Target, a 3-hydroxyacyl-ACP dehydratase from Myxococcota: MSEAPPVDAGPPWPPVAELVPHEPPMLLIEAVLDWSPERARISATVRPGSPFVHEGRLEASYCLEYMAQAIAAARGLQVRLSGEPPSMGVLLGSRELRLEVESLAVGDALELVVERVYVEGKLGSYACETWRAGQRVASATINVMSASAEDLAGGEGAQSS

Starting minibinder, 63 residues: MTKEEKKEAYRESRLLLERLLEIARRNLKNGEWKFDDPEEEKEFAKEAIELAKKYPGQASLLI

In silico complex, binder last:
């Protein structure tokens, strides 16, 4: 039978490894710090073994991937709490990508803040920020699309043979 | 995955992410990018999904 609605999405939240498909070394985020259906705070640290770190530095544009993974964690928790089947999503673009610094250093502790602007069907938009030591270092509105095997298979119908 | 497969996954994921970042860099002073062609957008999404299937756990751009 149907269960009561999820009572609480409060701490402790699951490890991010259970919420996203990413695995080390591509898994860049560390923990859910706060979560609601509309907004999440996710921690990360710039690690020396990160795929995008070179000579102790991370170019700030790569914050886009950190924020994308934070969205994935927020959505993954929502899916888990709702009981919906898992789905895969892809970053399609960004609006208003802003970088306040050129780069970050290994050891920098980050907070990724992601806020749902809308999710309608397979499309979504999230306002995202990367924070370091109380200062915002990057922000973007990130556009996403959920994809399924059916969505991918639908491409054949447009092709003449 | 073998050690060699993980290295290749890493390389391909970085290359795919770099394609998006190149678009972003071209628009950085305005802070905006989008695909001009909806078919290009769909094709990029398919490439990202296929990369994720090819290298489970090691693909960028997943949400």
């Amino acid at each position: 039978m149907s269960e009561a609605p999820p009572v609480d999405a409060g701490p402790p939240w699951p490890p991010v490894a259970e919420l996203v498909p990413h695995e080390p070394p591509m898994l860049l985020i560390e923990a859910v710090l706060d979560w609601s259906p509309e907004r999440a705070r996710i921690s990360a640290t710039v690690r020396p073994g990160s795929p995008f770190v070179h000579e102790g530095r991370l170019e700030a544009s790569y914050c886009l991937e950190y924020m994308a993974q934070a969205i994935a964690a927020a959505r993954g928790l929502q899916v888990r709490l709702s009981g919906e089947p898992p789905s895969m999503g892809v970053l399609l673009g960004s609006r208003e990508l802003r970088l306040e610094v050129e780069s970050l250093a290994v050891g920098d502790a980050l907070e990724l803040v992601v806020e749902r602007v809308y999710v309608e069907g397979k499309l979504g938009s999230y306002a995202c920020e990367t924070w370091r030591a109380g200062q915002r270092v990057a922000s973007a509105t990130i556009n996403v699309m959920s994809a399924s095997a059916e969505d991918l298979a639908g491409g054949e119908g447009a092709q003449s043979s | 995955m073998t050690k060699e497969e993980k290295k290749e996954a890493y390389r391909e994921s970085r290359l795919l992410l770099e394609r998006l970042l190149e678009i972003a860099r071209r628009n950085l002073k305005n802070g905006e990018w989008k695909f001009d062609d909806p078919e290009e957008e769909k094709e990029f999404a398919k490439e990202a999904i296929e990369l994720a299937k090819k290298y489970p756990g090691q693909a960028s751009l997943l949400i």

The site comprised the target's loops around Pro21–Met26 and Pro51–Phe52, a helical stretch from Ser61 to Arg75, and a strand from Met88 to Arg95 with the loop beyond it. The binder's first helix lay against target Phe52, Tyr62 and Leu64, and its second against Val90, Leu92 and Leu152. Its central loop and C-terminal tail made backbone hydrogen bonds with the strand.

All structures and binding effects here were predicted, and none was measured. Each mutant was built on and compared with the reference, the best design up to that point.

L17V in the first helix, with A52N in the second, had a neutral influence on predicted binding. Binder Leu17 had reached target Phe52, Tyr62 and Glu65, whereas the shorter valine kept only Phe52. Binder Asn52 merely grazed target Met88. Neither mutation was kept.

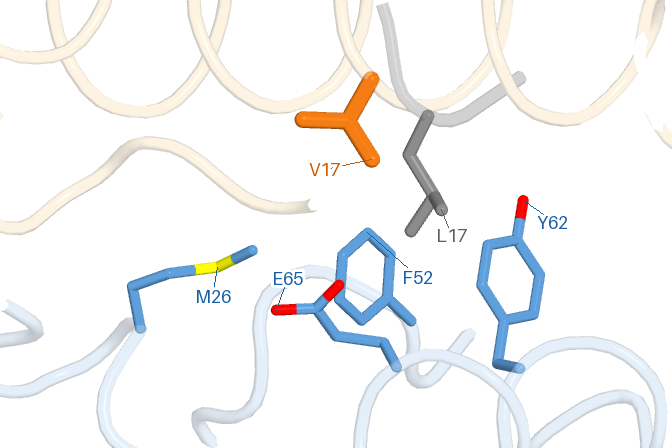
L17V beside target Phe52, Tyr62 and Glu65, with the old side chain gray, the new one orange and target residues blue. Throughout, dashed lines are the polar contacts of just the one model drawn; a bond that most other predictions lack is treated as absent in the text.

Relative to the reference, L21M in the first helix left the modelled association about the same. Methionine, a hydrophobe of similar size, covered target Ser61, Tyr62 and Leu64 as leucine had. Leucine stayed.

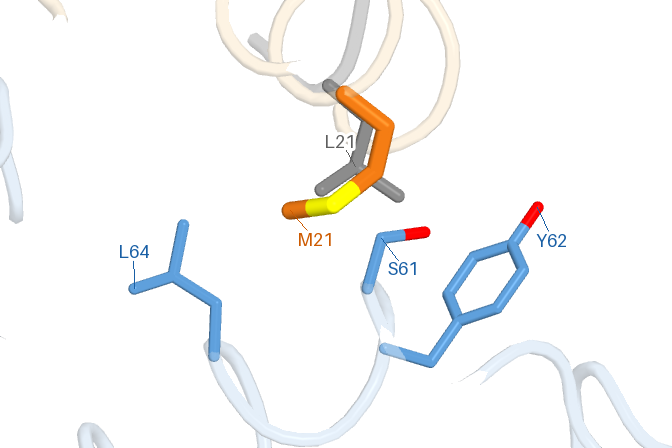
L21M with target Ser61, Tyr62 and Leu64.

The central-loop mutant F35Y was predicted to bind about equally. Phenylalanine had only brushed target Leu92, while tyrosine rested on it and hydrogen-bonded to its backbone. That bond may only have repaid the cost of taking the hydroxyl out of water. The reference stood.

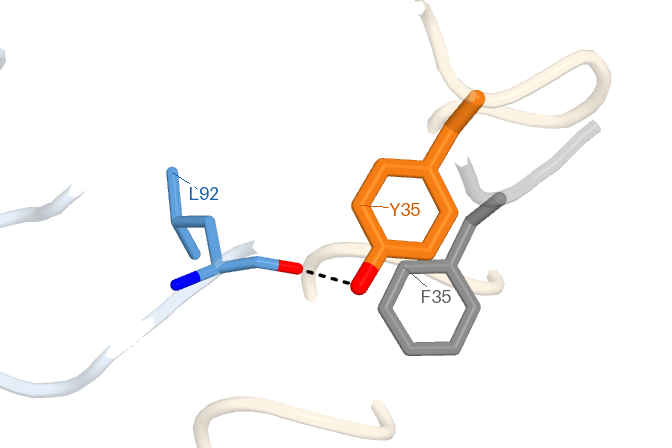
F35Y next to target Leu92.

With L20E and L21R in the first helix, expected affinity stayed put. Binder Glu20, like the leucine before it, made only glancing contacts. Binder Arg21 gave up target Leu64 for a salt bridge to Glu59 and a hydrogen bond to Tyr62, while binder Glu18 lost its own bond to that tyrosine. Gains and losses perhaps cancelled, and the pair was dropped.

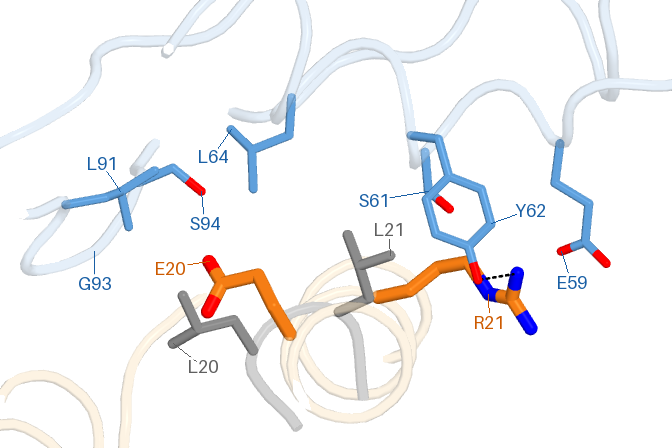
L20E and L21R among target Glu59, Tyr62, Leu64 and Leu91.

S13N in the first helix and L62M in the tail kept computed affinity essentially unchanged. Binder position 13 lost a faint contact with target Met26, and methionine at 62 retained target Met88 while trading Pro21 for Val90. The starting design remained the reference.

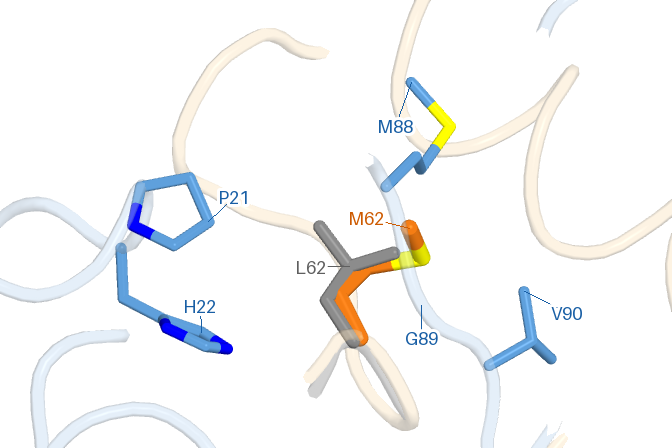
L62M near target Pro21, Met88 and Val90.

L20F in the first helix, with I63V at the C-terminus, strongly favored predicted binding. Where binder Leu20 had hardly reached the target, phenylalanine lay across Leu64, Leu91, Gly93 and Ser94. Binder Val63 stopped packing against target Arg75 and Leu91 but kept the pocket formed by Ala68, Ile71, Val90 and Val144, and the backbone bond to Gly89. The central loop also shifted, bringing binder Trp33 onto target Ser61 and Leu97, and binder Glu32 into a salt bridge with target Arg98. The new ring plausibly filled a gap, though neither mutation was tested alone. This mutant became the reference.

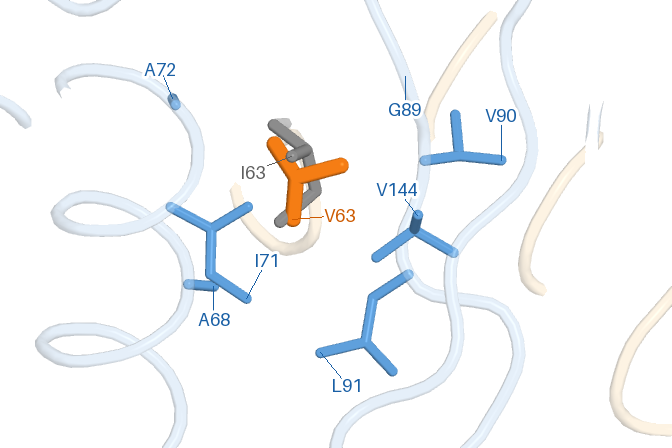
I63V among target Ala68, Ile71, Val90 and Val144.

Relative to the new reference, W33F in the central loop and L61F in the tail greatly weakened the modelled association. Binder Trp33 had contacted target Ser61, Leu97 and Leu99, and binder Leu61 had leaned on target Leu91, with backbone bonds to it and to Glu65. The mutant could not be placed reliably, so no new contacts showed whether the smaller ring at 33 or the added bulk at 61 was responsible. Both were discarded.

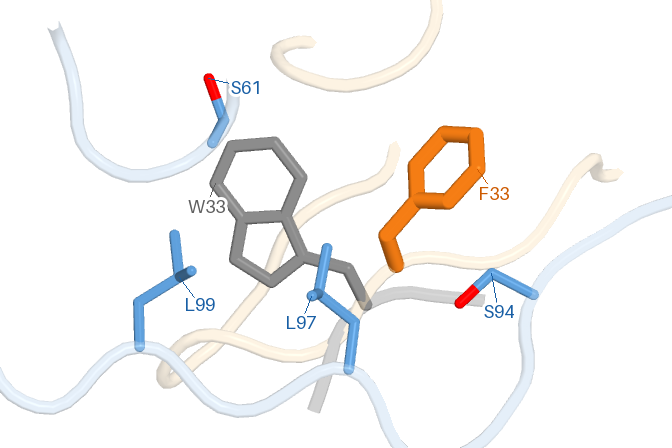
W33F with target Ser61, Leu97 and Leu99.

The mutant carrying E18K in the first helix and V63L was predicted to bind worse. Binder Glu18 had packed against and hydrogen-bonded to target Tyr62, which lysine scarcely touched, perhaps because its amine cannot accept a hydrogen bond. Binder Leu63 kept the pocket contacts and added target Leu91. The contacts pointed toward position 18 without isolating it, and neither mutation was kept.

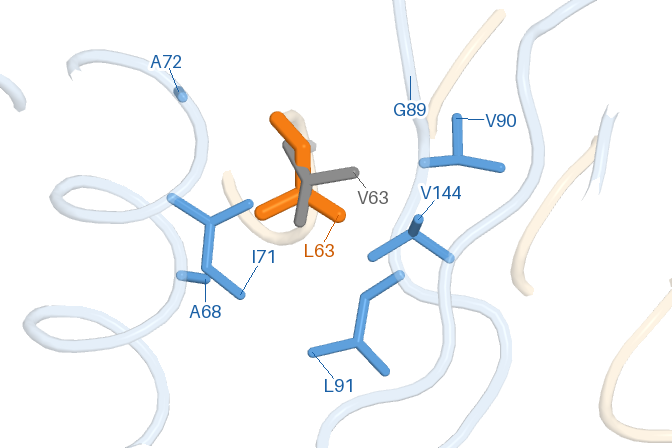
V63L among target Ala68, Ile71, Leu91 and Val144.

With K53W in the second helix and V63W, expected affinity fell sharply. Binder Lys53 had lain along target Leu152 to Gly154, hydrogen-bonding to the Ala153 backbone. No dependable bound structure emerged. Tryptophan was probably too large for a pocket that had housed valine, isoleucine and leucine, although losing the lysine may also have mattered. The pair was rejected.

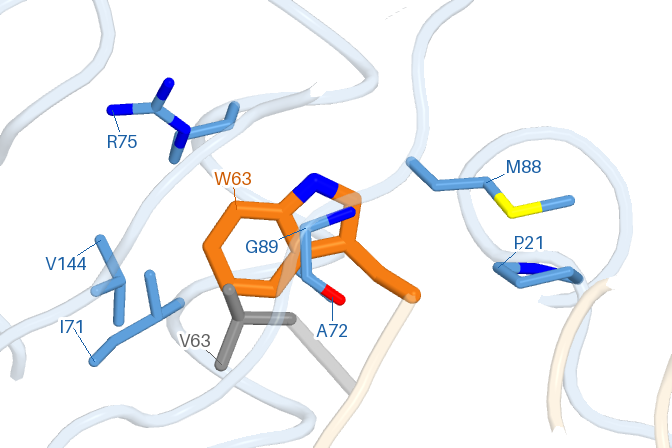
V63W with target Ile71, Ala72, Arg75 and Val144.

L62I in the tail raised computed affinity. Leucine had contacted only target Met88, while isoleucine also lay against His22 and hydrogen-bonded to it through the binder backbone. Farther away, binder Arg14 gained a bond to the backbone of target Pro51. Branching close to the main chain may have steadied the tail in an extended shape. This mutant became the reference.

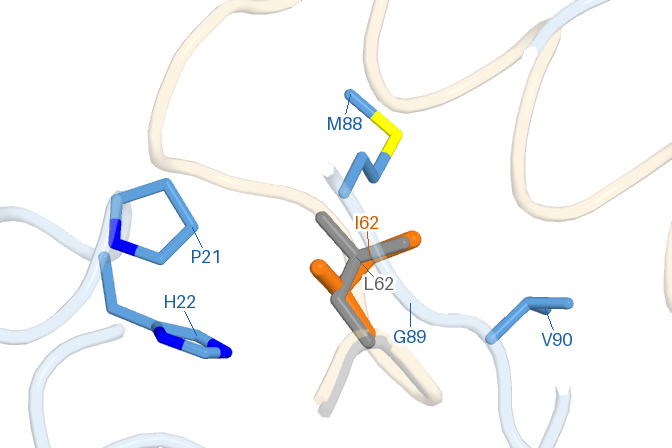
L62I beside target His22 and Met88.

F20N in the first helix, with E32F in the central loop, strongly disfavored predicted binding. Asparagine replaced the ring's broad packing with a hydrogen bond to the backbone of target Leu92. Binder Phe32 found no stable partner, whereas glutamate had touched target Glu96 and paired with Arg98. Either the lost nonpolar surface or the lost salt bridge could have contributed, and both mutations were dropped.

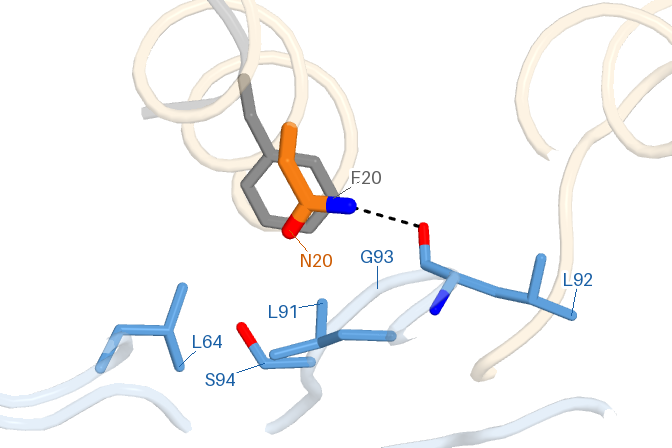
F20N facing target Leu64 and Leu91 to Ser94.

Relative to the reference, L21R alone greatly weakened the modelled association. Arginine again formed a salt bridge with target Glu59, here bonding to Ser61 and Tyr62 too, and again left Leu64. Contacts along the binder's central loop were also rearranged. Since the same mutation had been tolerated beside binder Glu20, its cost apparently depended on context, possibly on Leu21 and Phe20 of the binder jointly covering target Leu64. Leucine was retained.

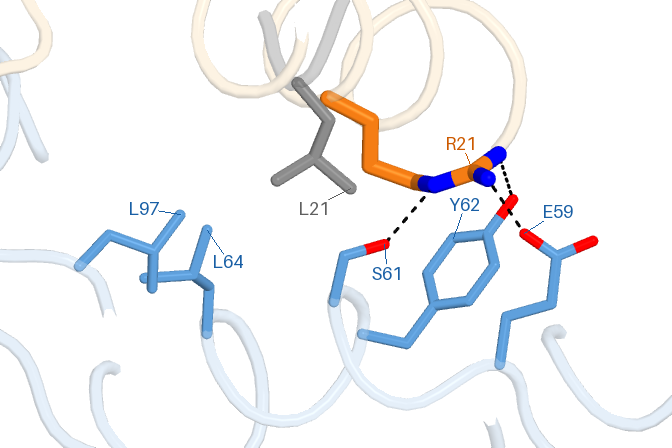
L21R with target Glu59, Ser61, Tyr62 and Leu64.

The mutant combining E18D in the first helix and E41Q in the second was predicted to bind better. The shorter aspartate preserved the packing and hydrogen bond with target Tyr62, and neutral glutamine sat on target Leu92 as glutamate had. Binder Tyr10 and Arg14 lost their bonds to the target Pro51 backbone, so the contacts did not explain the gain. Both mutations entered the reference.

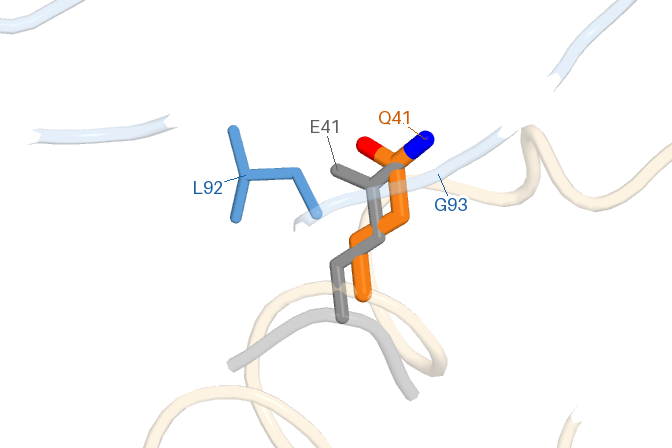
E41Q near target Leu92 and Gly93.

With L17M in the first helix and L61V in the tail, expected affinity decreased steeply. Yet binder Met17 still met target Phe52, Tyr62 and Glu65, and binder Val61 kept leucine's backbone bonds and its contact with target Leu91. The central loop lost some contact with target Glu96 and Arg98, but nothing clearly accounted for so large a drop. The reference kept both leucines.

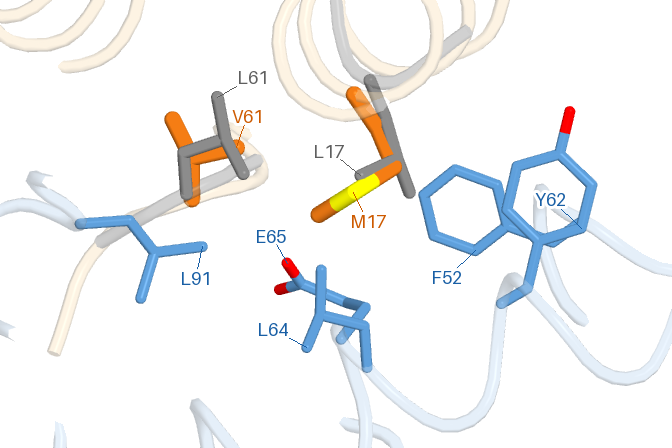
L17M and L61V with target Phe52, Tyr62, Glu65 and Leu91.

Y10R in the first helix and K34Q in the central loop raised computed affinity. Binder Arg10 retained tyrosine's contact with target Pro51 and extended to Pro25. Binder Lys34 had only skimmed target Ser94 and Arg95, whereas glutamine hydrogen-bonded to the Glu96 backbone and removed a positive charge near that arginine. Either mutation could have helped, and both were carried forward.

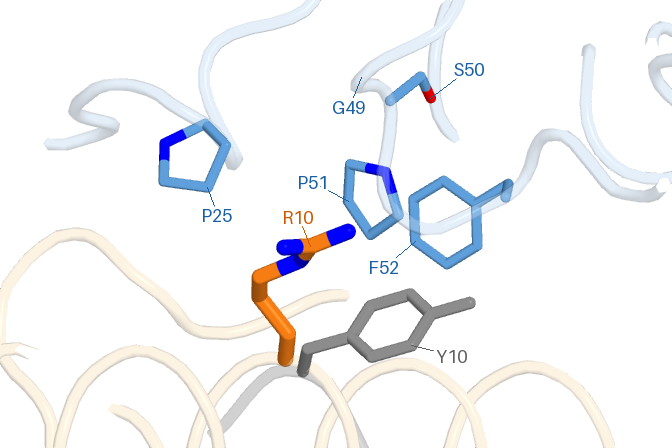
Y10R near target Pro25 and Pro51.

F35L in the central loop had a neutral influence on predicted binding. By now this position held target Ser94 through a backbone-to-backbone hydrogen bond, which leucine preserved, suggesting that the ring mattered little. The reference was unchanged.

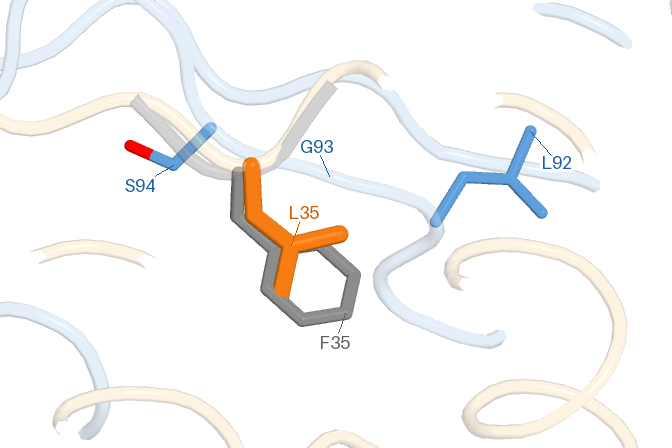
F35L alongside target Leu92, Gly93 and Ser94.

Relative to the reference, Q58Y in the tail did not appreciably alter the modelled association. Glutamine's hydrogen bonds to the backbone of target Glu23 and Pro24 gave way to a ring resting on Pro25, apparently an even exchange. Glutamine stayed.

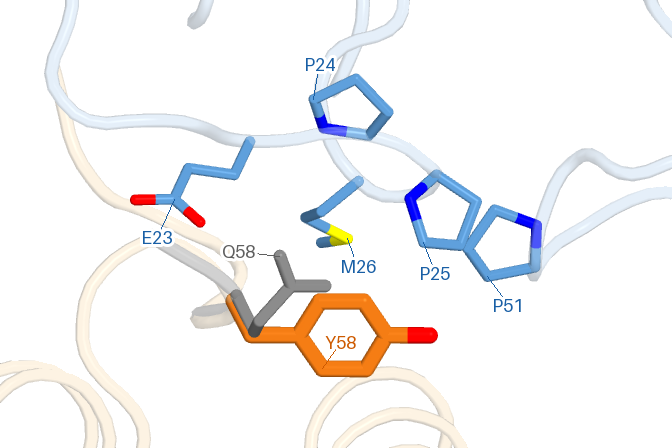
Q58Y beside target Glu23, Pro24 and Pro25.

The best design carried Y10R, E18D, L20F, K34Q, E41Q, L62I and I63V. It was predicted to bind far better than the start, with a confidently modelled interface.

Final sequence: MTKEEKKEARRESRLLLDRFLEIARRNLKNGEWQFDDPEEQKEFAKEAIELAKKYPGQASLIV

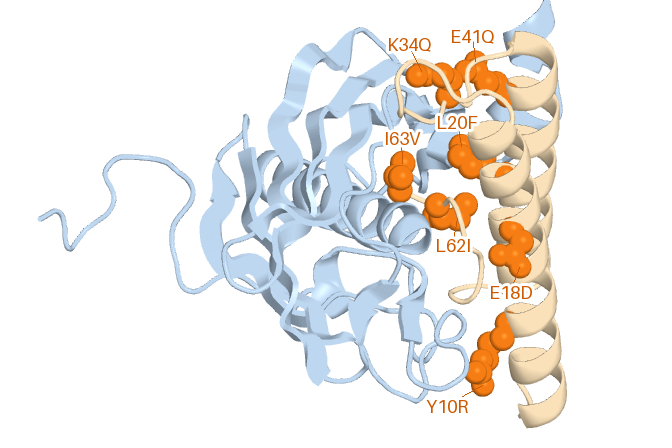
The final complex, with the target pale blue, the binder pale orange and side chains that differ from the start as orange spheres.

Overall, the predictions favored a hydrophobic face on the binder's first helix, with Leu17, Phe20 and Leu21 covering target Phe52, Tyr62, Leu64 and Leu91, and an acidic residue at binder position 18 bonding to the tyrosine. In the central loop they favored binder Trp33 against target Leu97 and Leu99, with backbone pairing nearby. In the tail they favored binder Leu61, beta-branched Ile62 against target His22 and Met88, and a compact aliphatic residue at 63 for the pocket by target Ala68 and Val144. Binder Arg10 with Gln34, and Asp18 with Gln41, were supported only as pairs, while positions 35 and 58 tolerated the alternatives tried.

The predictions disfavored arginine at binder position 21 once Phe20 was present, despite its added polar bonds. On the less direct evidence of double mutants, they also argued against a small polar residue in place of Phe20, lysine at 18, phenylalanine at 32 or 33, tryptophan at 53 or 63, methionine at 17, and phenylalanine or valine in place of Leu61.